The surface of the bacterial peptide methionine sulfoxide reductase MsrB that this binder covered was built mostly from loops, with a small contribution from strands. It combined aromatic side chains, a stretch rich in glycine and serine, and several charged groups. The binder was a 64-residue minibinder, and each mutant was made from the best design so far, called the parent sequence. All structures and binding outcomes described here were predicted by computation, and none was measured in an experiment.

Target sequence: MDREKLKEKLSNDEFDITQNKGTEAPFSGKYLDNKEIGLYRCVCCNAELFSSKHKYDSGSGWPSFYDVISHDNLSLINDTSHGMMRTEVTCANCGSHLGHVFNDGPRPTNLRYCINSLSLKFENESI

Starting binder: ESKLLRDIKKYAKKKGYRIASIPKYAPLNTKNYEIVSIERDPKGKEYVKFITENGGTFYVEVER

In silico complex, binder last:
């Protein structure tokens, strides 16, 4: 992906999150409390990543999804940074950092995709 | 109610708070946890922060 085009398209915070594996502060994200029906796309490349139907309130302070639109649109990478074993979630199309996935989510998947709002662009899906 | 939620309530009460909201799907039944602190979000809401055995960080909203 062309980093200079991304710098022109993205805010500094969006660029830092997606390209430098940053993490937004808890409770700060614009989609944390979003209850609208629709799709969450990659902010960098517009790939479809998450659906509002999988979004739930985890109490973590970040947007949380128990499933994905298509597993082909995401890549999972082991992350040992900060002395923790976590599984990083990236966009499979462009490689942008999205967040992490944990095993402490609700049924049916028991998964929690813990995702930065700054990595996403919400598209309202009417009716 | 779980032991973690009881401990959170005790911690909050000791600090002068009561539970305002419990997230529906937080892992409150975990056996191993650490209750860390009361923290404030950008909107002024306050939370008891706790960490679970899997390293997840979670928050329970409190109020005075």
């Amino acid at each position: 992906m062309d980093r200079e085009k991304l710098k022109e398209k993205l805010s500094n915070d969006e660029f830092d999150i997606t390209q430098n594996k940053g993490t937004e502060a808890p409770f700060s994200g614009k989609y944390l409390d979003n209850k609208e029906i629709g799709l969450y796309r990659c902010v960098c490349c517009n790939a479809e990543l998450f659906s509002s139907k999988h979004k739930y309130d985890s109490g973590s302070g970040w947007p949380s999804f128990y499933d994905v639109i298509s597993h082909d649109n995401l890549s999972l990478i082991n992350d040992t940074s900060h002395g923790m074993m976590r599984t990083e979630v990236t966009c499979a199309n462009c490689g942008s950092h999205l967040g992490h996935v944990f095993n402490d989510g609700p049924r049916p998947t028991n998964l929690r995709y813990c995702i930065n709002s700054l990595s996403l662009k919400f598209e309202n899906e009417s009716i | 109610e779980s032991k973690l939620l009881r401990d959170i309530k005790k911690y909050a009460k000791k600090k002068g708070y009561r539970i305002a909201s419990i997230p529906k799907y937080a892992p409150l039944n975990t056996k191993n946890y650490e209750i860390v602190s009361i923290e404030r979000d950008p909107k002024g809401k306050e939370y008891v922060k706790f960490i679970t055995e899997n390293g997840g960080t979670f928050y329970v909203e409190v109020e005075r």

The first mutant changed binder Tyr47 to Phe and Tyr59 to Asp. Both strand residues had rested against target Phe27, and Tyr59 also met target Pro26 and Ser60 while its backbone hydrogen-bonded to that of Gly59. Relative to the parent sequence, the predicted effect was to reduce binding. No reliable pose emerged, so new contacts could not be read. Putting a carboxylate in place of a ring beside nonpolar side chains was a plausible cause, though the edits were not separated.

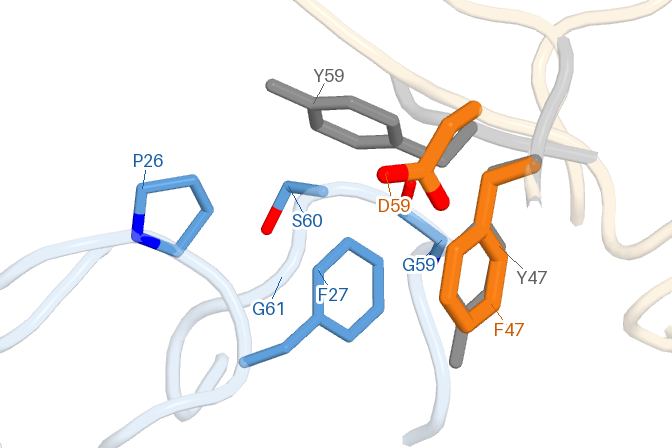
Binder edits Tyr59 to Asp and Tyr47 to Phe are laid onto the parent's pose near target Pro26, Phe27 and Ser60, with old side chains gray, new ones orange and target residues blue. Only one of the repeated predictions is pictured each time, with dashes for its possible hydrogen bonds; a bond that most other predictions lack is treated as absent in the text.

Next came Pro23 to His, Phe58 to Thr and Tyr59 to Ser. Loop residue Pro23 had touched target Gly59, and Phe58, next to Tyr59 on the binder's fourth strand, had lain against target Gly59, Ser60, Asp104 and Arg112. In the prediction, this set seemed to hurt binding badly. The binder could not be placed with confidence, probably because small polar side chains could not cover the surface that the rings had.

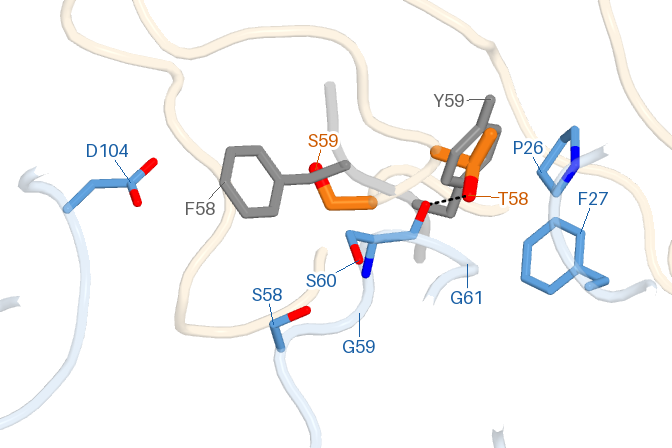
Binder edits Phe58 to Thr and Tyr59 to Ser are shown near target Phe27, Gly59, Ser60 and Asp104.

Another mutant paired Thr57 to Leu, where the threonine only grazed target Ser60, with Tyr59 to Asn, at the ring facing target Pro26 and Phe27. Adding these edits was expected to make binding weaker. Again the pose was uncertain. Every mutant so far had removed the ring at position 59, which suggested that aromatic packing mattered there.

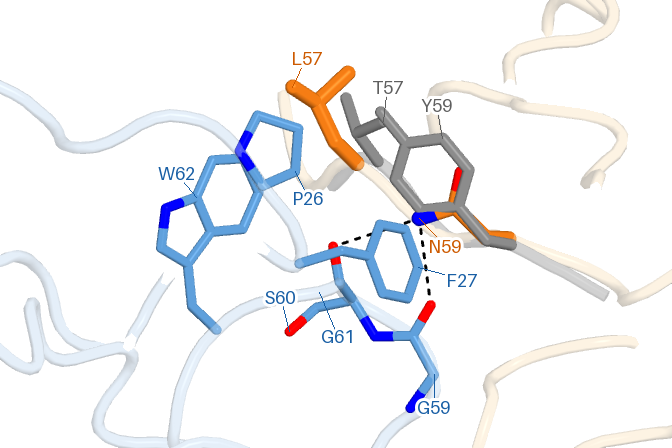
Binder edits Tyr59 to Asn and Thr57 to Leu are shown near target Pro26, Phe27 and Trp62.

The starting design then received Ser21 to Tyr, Pro23 to Ala and Tyr59 to Phe. Ser21, on the first strand, had no stable partner, while Pro23 met target Gly59 and Tyr59 covered target Pro26 and Phe27. The result was an improvement in predicted binding, and this mutant became the parent sequence. Tyr21 now hydrogen-bonded to target Asp57, and Ala23 sat against the same residue. Phe59 kept the tyrosine's contacts, so the hydroxyl looked dispensable, and the gain may have come from reaching Asp57.

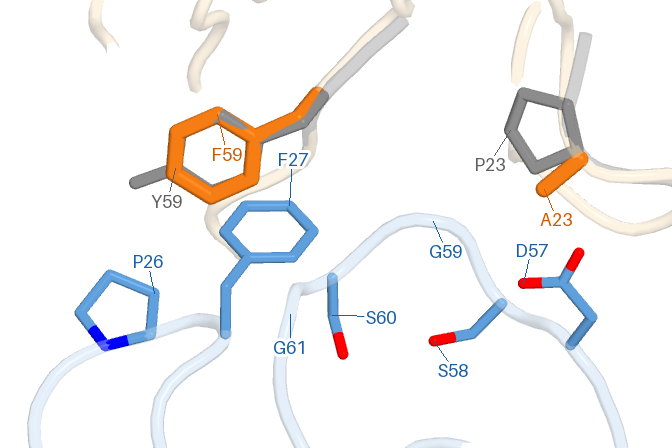
Binder edits Tyr59 to Phe and Pro23 to Ala are shown near target Pro26, Phe27, Asp57 and Gly59.

The following edits were Lys15 to Arg, Asp41 to Ser and Thr57 to Ile. Helix residue Lys15 made no lasting contact, Asp41 on the second strand touched target Phe27, and Thr57 by now leaned on target Trp62. Their computed effect was to improve binding, and all three were carried forward. The partners did not change. Isoleucine plausibly offered the indole more nonpolar surface, and serine removed a charge from beside a phenyl ring, but neither could be credited alone.

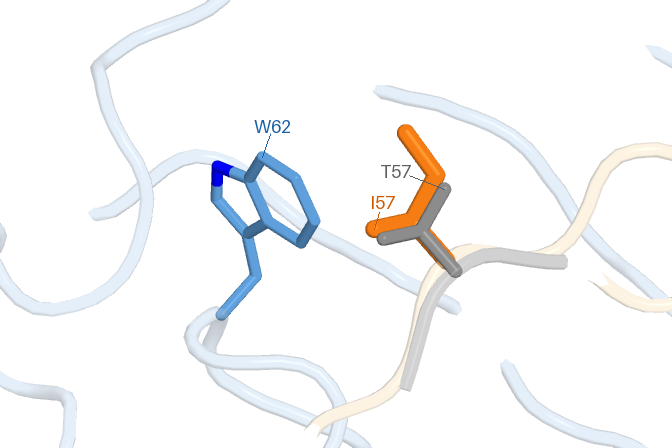
Binder edit Thr57 to Ile is shown beside target Trp62.

Glu53 to Leu, in a loop with no regular target contact, was tried with Phe58 to Lys, where the ring lay on target Gly59, Ser60 and Arg112. This pair appeared to hurt predicted binding severely, and it gave no trustworthy pose. Lysine would both give up flat packing surface and bring a positive charge near Arg112, making it the likelier cause.

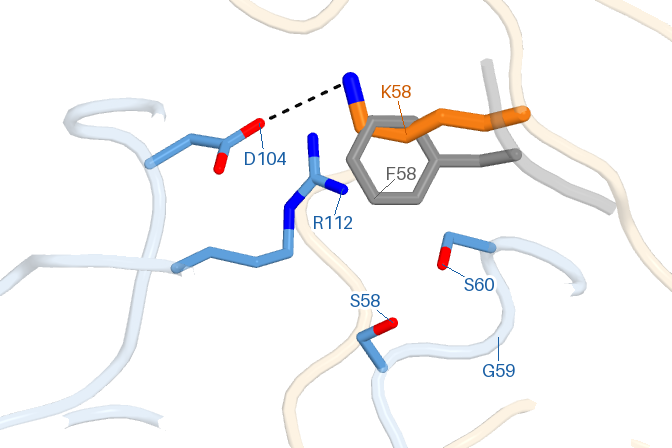
Binder edit Phe58 to Lys is shown near target Gly59, Ser60, Asp104 and Arg112.

Tyr21 to Glu, Ile57 to Lys and Phe58 to Met altered the residues facing target Asp57, Trp62 and the Gly59 region, respectively. Together they were expected to make binding much weaker. The pose was too uncertain to interpret, but each edit had a possible cost: an acid facing an acid, a charge against an indole, and a flexible chain replacing a rigid ring.

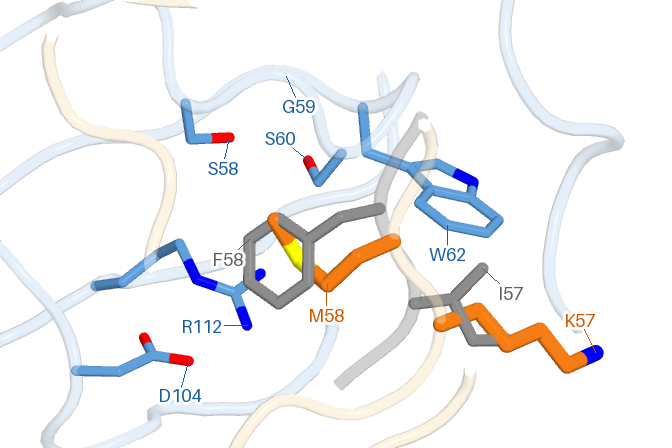
Binder edits Phe58 to Met and Ile57 to Lys are shown near target Ser60, Trp62 and Arg112.

Glu46 to Leu and Phe50 to Trp changed third-strand residues that had no persistent contact with the target. Introducing them brought an improvement in modelled binding, and both entered the parent sequence. Neither new side chain engaged the target, although binder Pro27 now touched target Asp104. The contacts did not directly explain the gain, which may have reflected a small adjustment of the binder's fold.

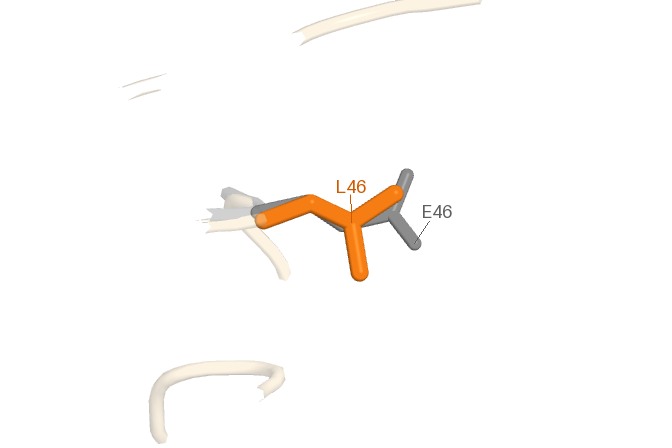
Binder edit Glu46 to Leu is shown, with no target residue near enough to draw.

The next mutant carried Tyr25 to His and Ile57 to Leu. Loop residue Tyr25 had nestled against target Tyr56 and Pro106, and Ile57 against target Trp62. Compared with the parent sequence, the edits reduced predicted binding. Both residues kept their partners, so any explanation lay in finer detail, perhaps histidine's smaller, more polar ring or leucine's different branching.

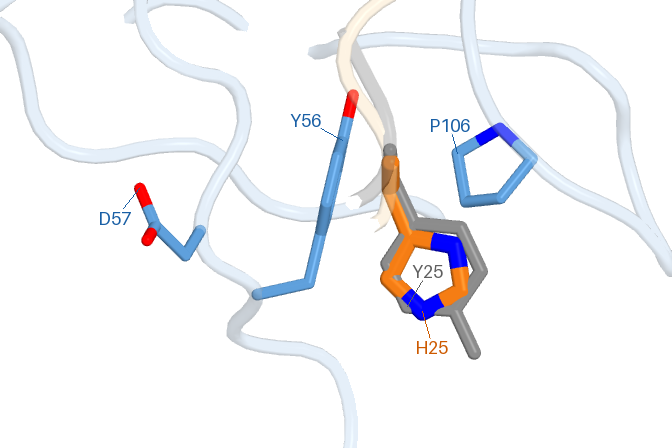
Binder edit Tyr25 to His is shown near target Tyr56, Asp57 and Pro106.

Tyr21 to Ser, Ala23 to Pro and Phe59 to Tyr restored starting residues, the first two opposite target Asp57 and the last over target Pro26 and Phe27. The reversal seemed to hurt computed binding. Ser21 lost the hydrogen bond, Pro23 returned to target Gly59, and binder Tyr25 slipped away from target Pro106. Position 59 kept its contacts, which supported the inference that the Asp57 side of the interface was useful.

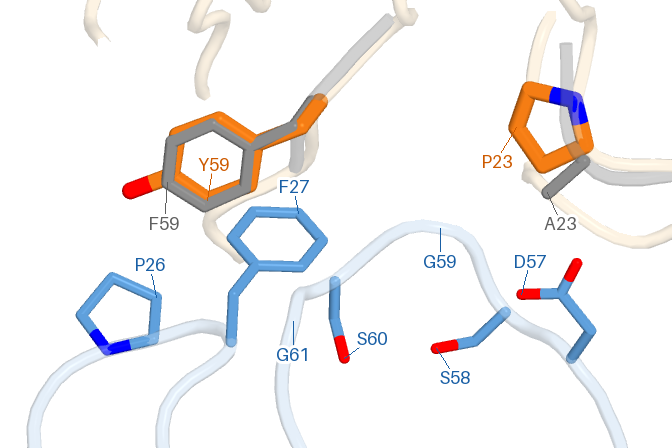
Binder edits Phe59 to Tyr and Ala23 to Pro are shown near target Pro26, Phe27, Asp57 and Gly59.

Pro27 to Tyr, Ile57 to Glu and Phe58 to Tyr followed. Loop residue Pro27 had touched target Asp104, Ile57 target Trp62, and Phe58 target Gly59, Ser60, Asp104 and Arg112. Adding the three was predicted to make binding far weaker. Tyr27 and Glu57 kept the old partners, while Tyr58 hydrogen-bonded to Asp104 and Arg112 but left Gly59 and Ser60. The new bonds apparently did not repay the lost packing or the cost of a charge against tryptophan.

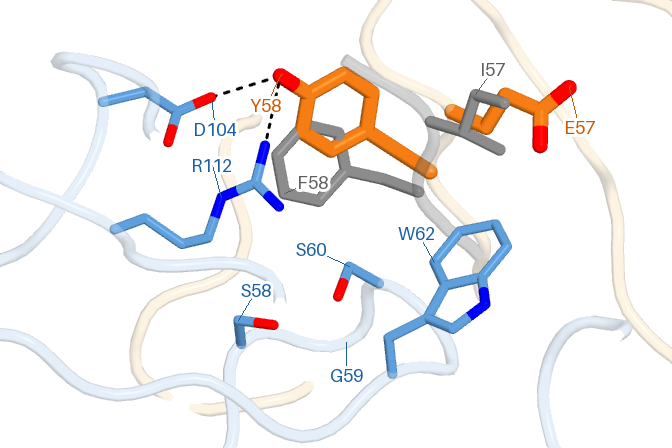
Binder edits Phe58 to Tyr and Ile57 to Glu are shown near target Trp62, Asp104 and Arg112.

Ala26 to His, at a loop residue that just brushed target Ser58, was combined with Pro27 to Lys and Ile57 to Trp, opposite target Asp104 and Trp62. What came out was a steep decline in predicted binding. His26 skimmed target Ser58 and Gly59, Lys27 lay against Asp104 without a salt bridge, and Trp57 reached target Pro26 as well as Trp62. The contacts gave no clear cause, though crowding or the loss of proline's rigidity was possible.

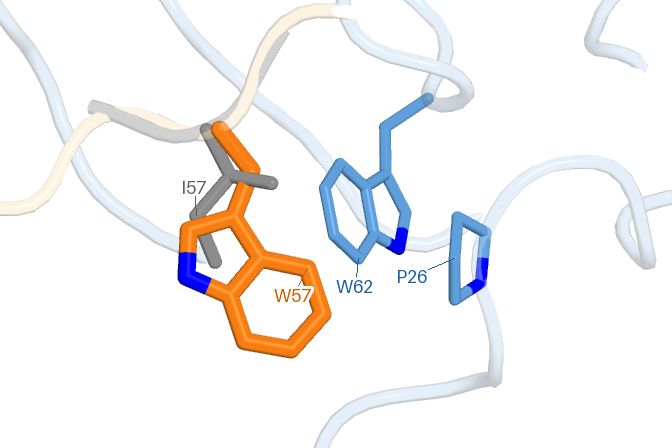
Binder edit Ile57 to Trp is shown near target Pro26 and Trp62.

Another set comprised Tyr25 to Phe, Gly55 to Asp and Ile57 to Pro. Tyr25 had met target Tyr56 and Pro106, Gly55 had lightly touched target Met84 and Phe102, and Ile57 had covered target Trp62. The modelled effect was to reduce binding greatly. Phe25 and Pro57 kept their partners, Asp55 pressed on Phe102 close to the like charge of target Asp104, and binder Pro42 lost target Ser28. Charge repulsion and a proline within the fourth strand were both reasonable suspects.

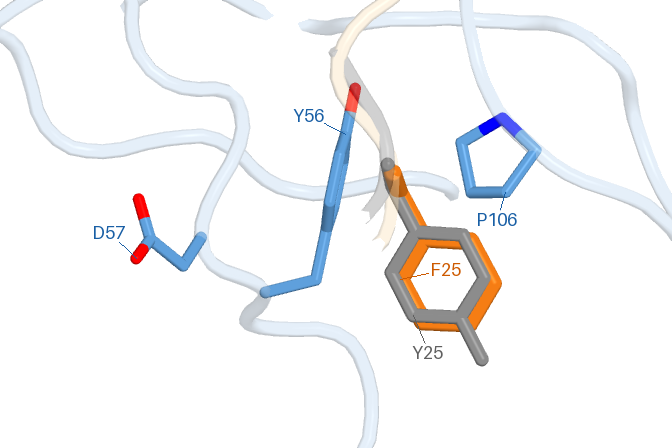
Binder edit Tyr25 to Phe is shown near target Tyr56, Asp57 and Pro106.

Ala23 to Pro and Ala26 to Leu changed small loop residues that lay against target Asp57 and at the edge of target Ser58. These seemed to hurt binding in the prediction. Pro23 kept Asp57, and both new residues reached target Gly59. The added contact did not help, perhaps because this loop fitted best with small side chains and an unconstrained backbone at position 23.

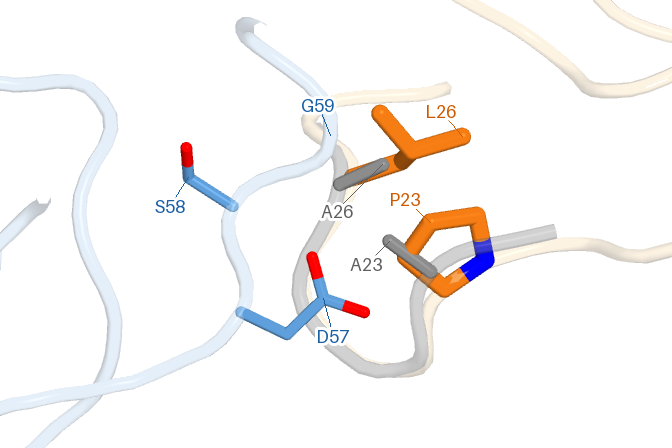
Binder edits Ala23 to Pro and Ala26 to Leu are shown near target Asp57, Ser58 and Gly59.

Ala23 to His was then joined by Lys43 to Tyr and Tyr47 to Trp. Ala23 had touched target Asp57, loop residue Lys43 had formed a salt bridge with target Asp33, and Tyr47 had rested on target Phe27. The combination was expected to make binding much weaker, and no dependable pose was found. Losing the salt bridge or adding bulk at the other sites could have been responsible.

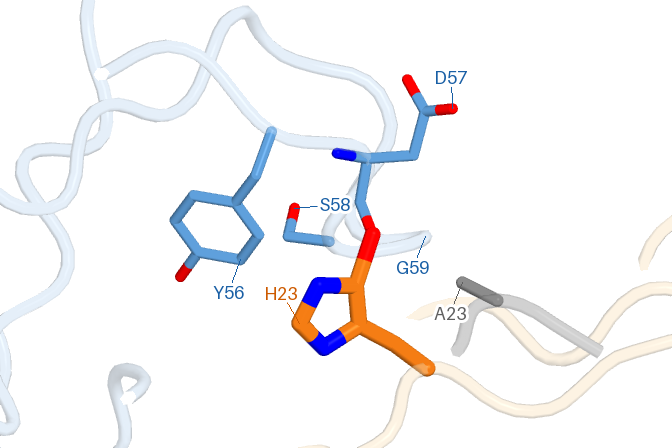
Binder edit Ala23 to His is shown near target Tyr56, Asp57, Ser58 and Gly59.

Tyr21 to Arg replaced the hydrogen-bond partner of target Asp57, and Ser41 to Tyr enlarged a neighbour of target Phe27. Introducing them gave essentially no shift in predicted binding, and the parent sequence was retained. Arg21 formed a salt bridge with Asp57, Tyr41 covered target Pro26 and Phe27, and binder Tyr25 gained a backbone hydrogen bond to Asp57. Binder Pro42, however, lost target Phe27 and Ser28, so gains and losses may have cancelled.

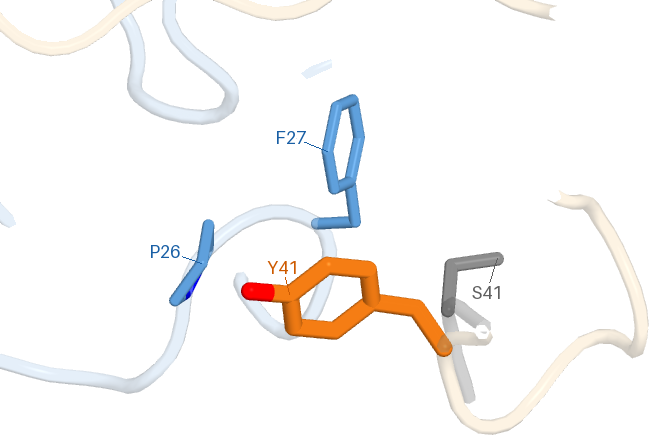
Binder edit Ser41 to Tyr is shown near target Pro26 and Phe27.

Phe58 to Tyr, Phe59 to Tyr and Val62 to Ile all lay on the fourth strand. Phe58 had spanned target Gly59, Ser60, Asp104 and Arg112, Phe59 had covered target Pro26 and Phe27, and Val62 had no steady partner. Their predicted effect was to reduce binding sharply. Contacts at binder positions 59 and 62 were unchanged, whereas Tyr58 hydrogen-bonded to Asp104 and Arg112 and exchanged target Gly59 for Ser58. Both mutants containing Tyr58 had thus lost Gly59 packing, suggesting that the hydroxyl displaced the ring.

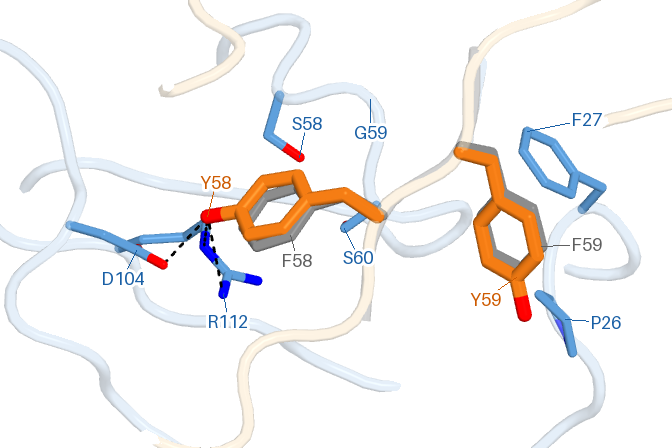
Binder edits Phe58 to Tyr and Phe59 to Tyr are shown near target Phe27, Gly59, Asp104 and Arg112.

The best design overall carried Lys15 to Arg, Ser21 to Tyr, Pro23 to Ala, Asp41 to Ser, Glu46 to Leu, Phe50 to Trp, Thr57 to Ile and Tyr59 to Phe. Its predicted binding was far better than that of the starting design, and its interface was modelled with confidence.

Final binder: ESKLLRDIKKYAKKRGYRIAYIAKYAPLNTKNYEIVSIERSPKGKLYVKWITENGGIFFVEVER

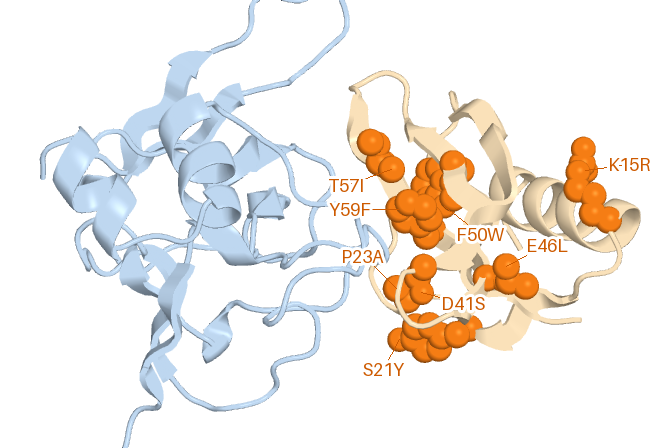
The whole final complex is shown with the target pale blue, the binder pale orange and the side chains that differ from the start as orange spheres.

Against this target, the predictions favored a nonpolar run on the binder's fourth strand: isoleucine at 57 against target Trp62, phenylalanine at 58 across target Gly59, Ser60, Asp104 and Arg112, and an aromatic ring at 59 over target Pro26 and Phe27, with its backbone bonded to target Gly59. Around this core they favored a long hydrogen-bond donor at binder position 21 and alanine at 23, both facing target Asp57, along with Tyr25 on target Tyr56 and Pro106 and Pro27 on target Asp104. Binder Ser41, Pro42 and Tyr47 gathered around target Phe27, and Lys43 paired with target Asp33. Leu46 and Trp50 helped as a pair without direct contact.

The predictions disfavored mutants that removed either ring at binder positions 58 and 59, added a hydroxyl at 58, put a charge, proline or tryptophan at 57, enlarged 23 or 26, or placed an acid at 55 near target Asp104. Because every mutant combined edits, these preferences for single positions remained inferences.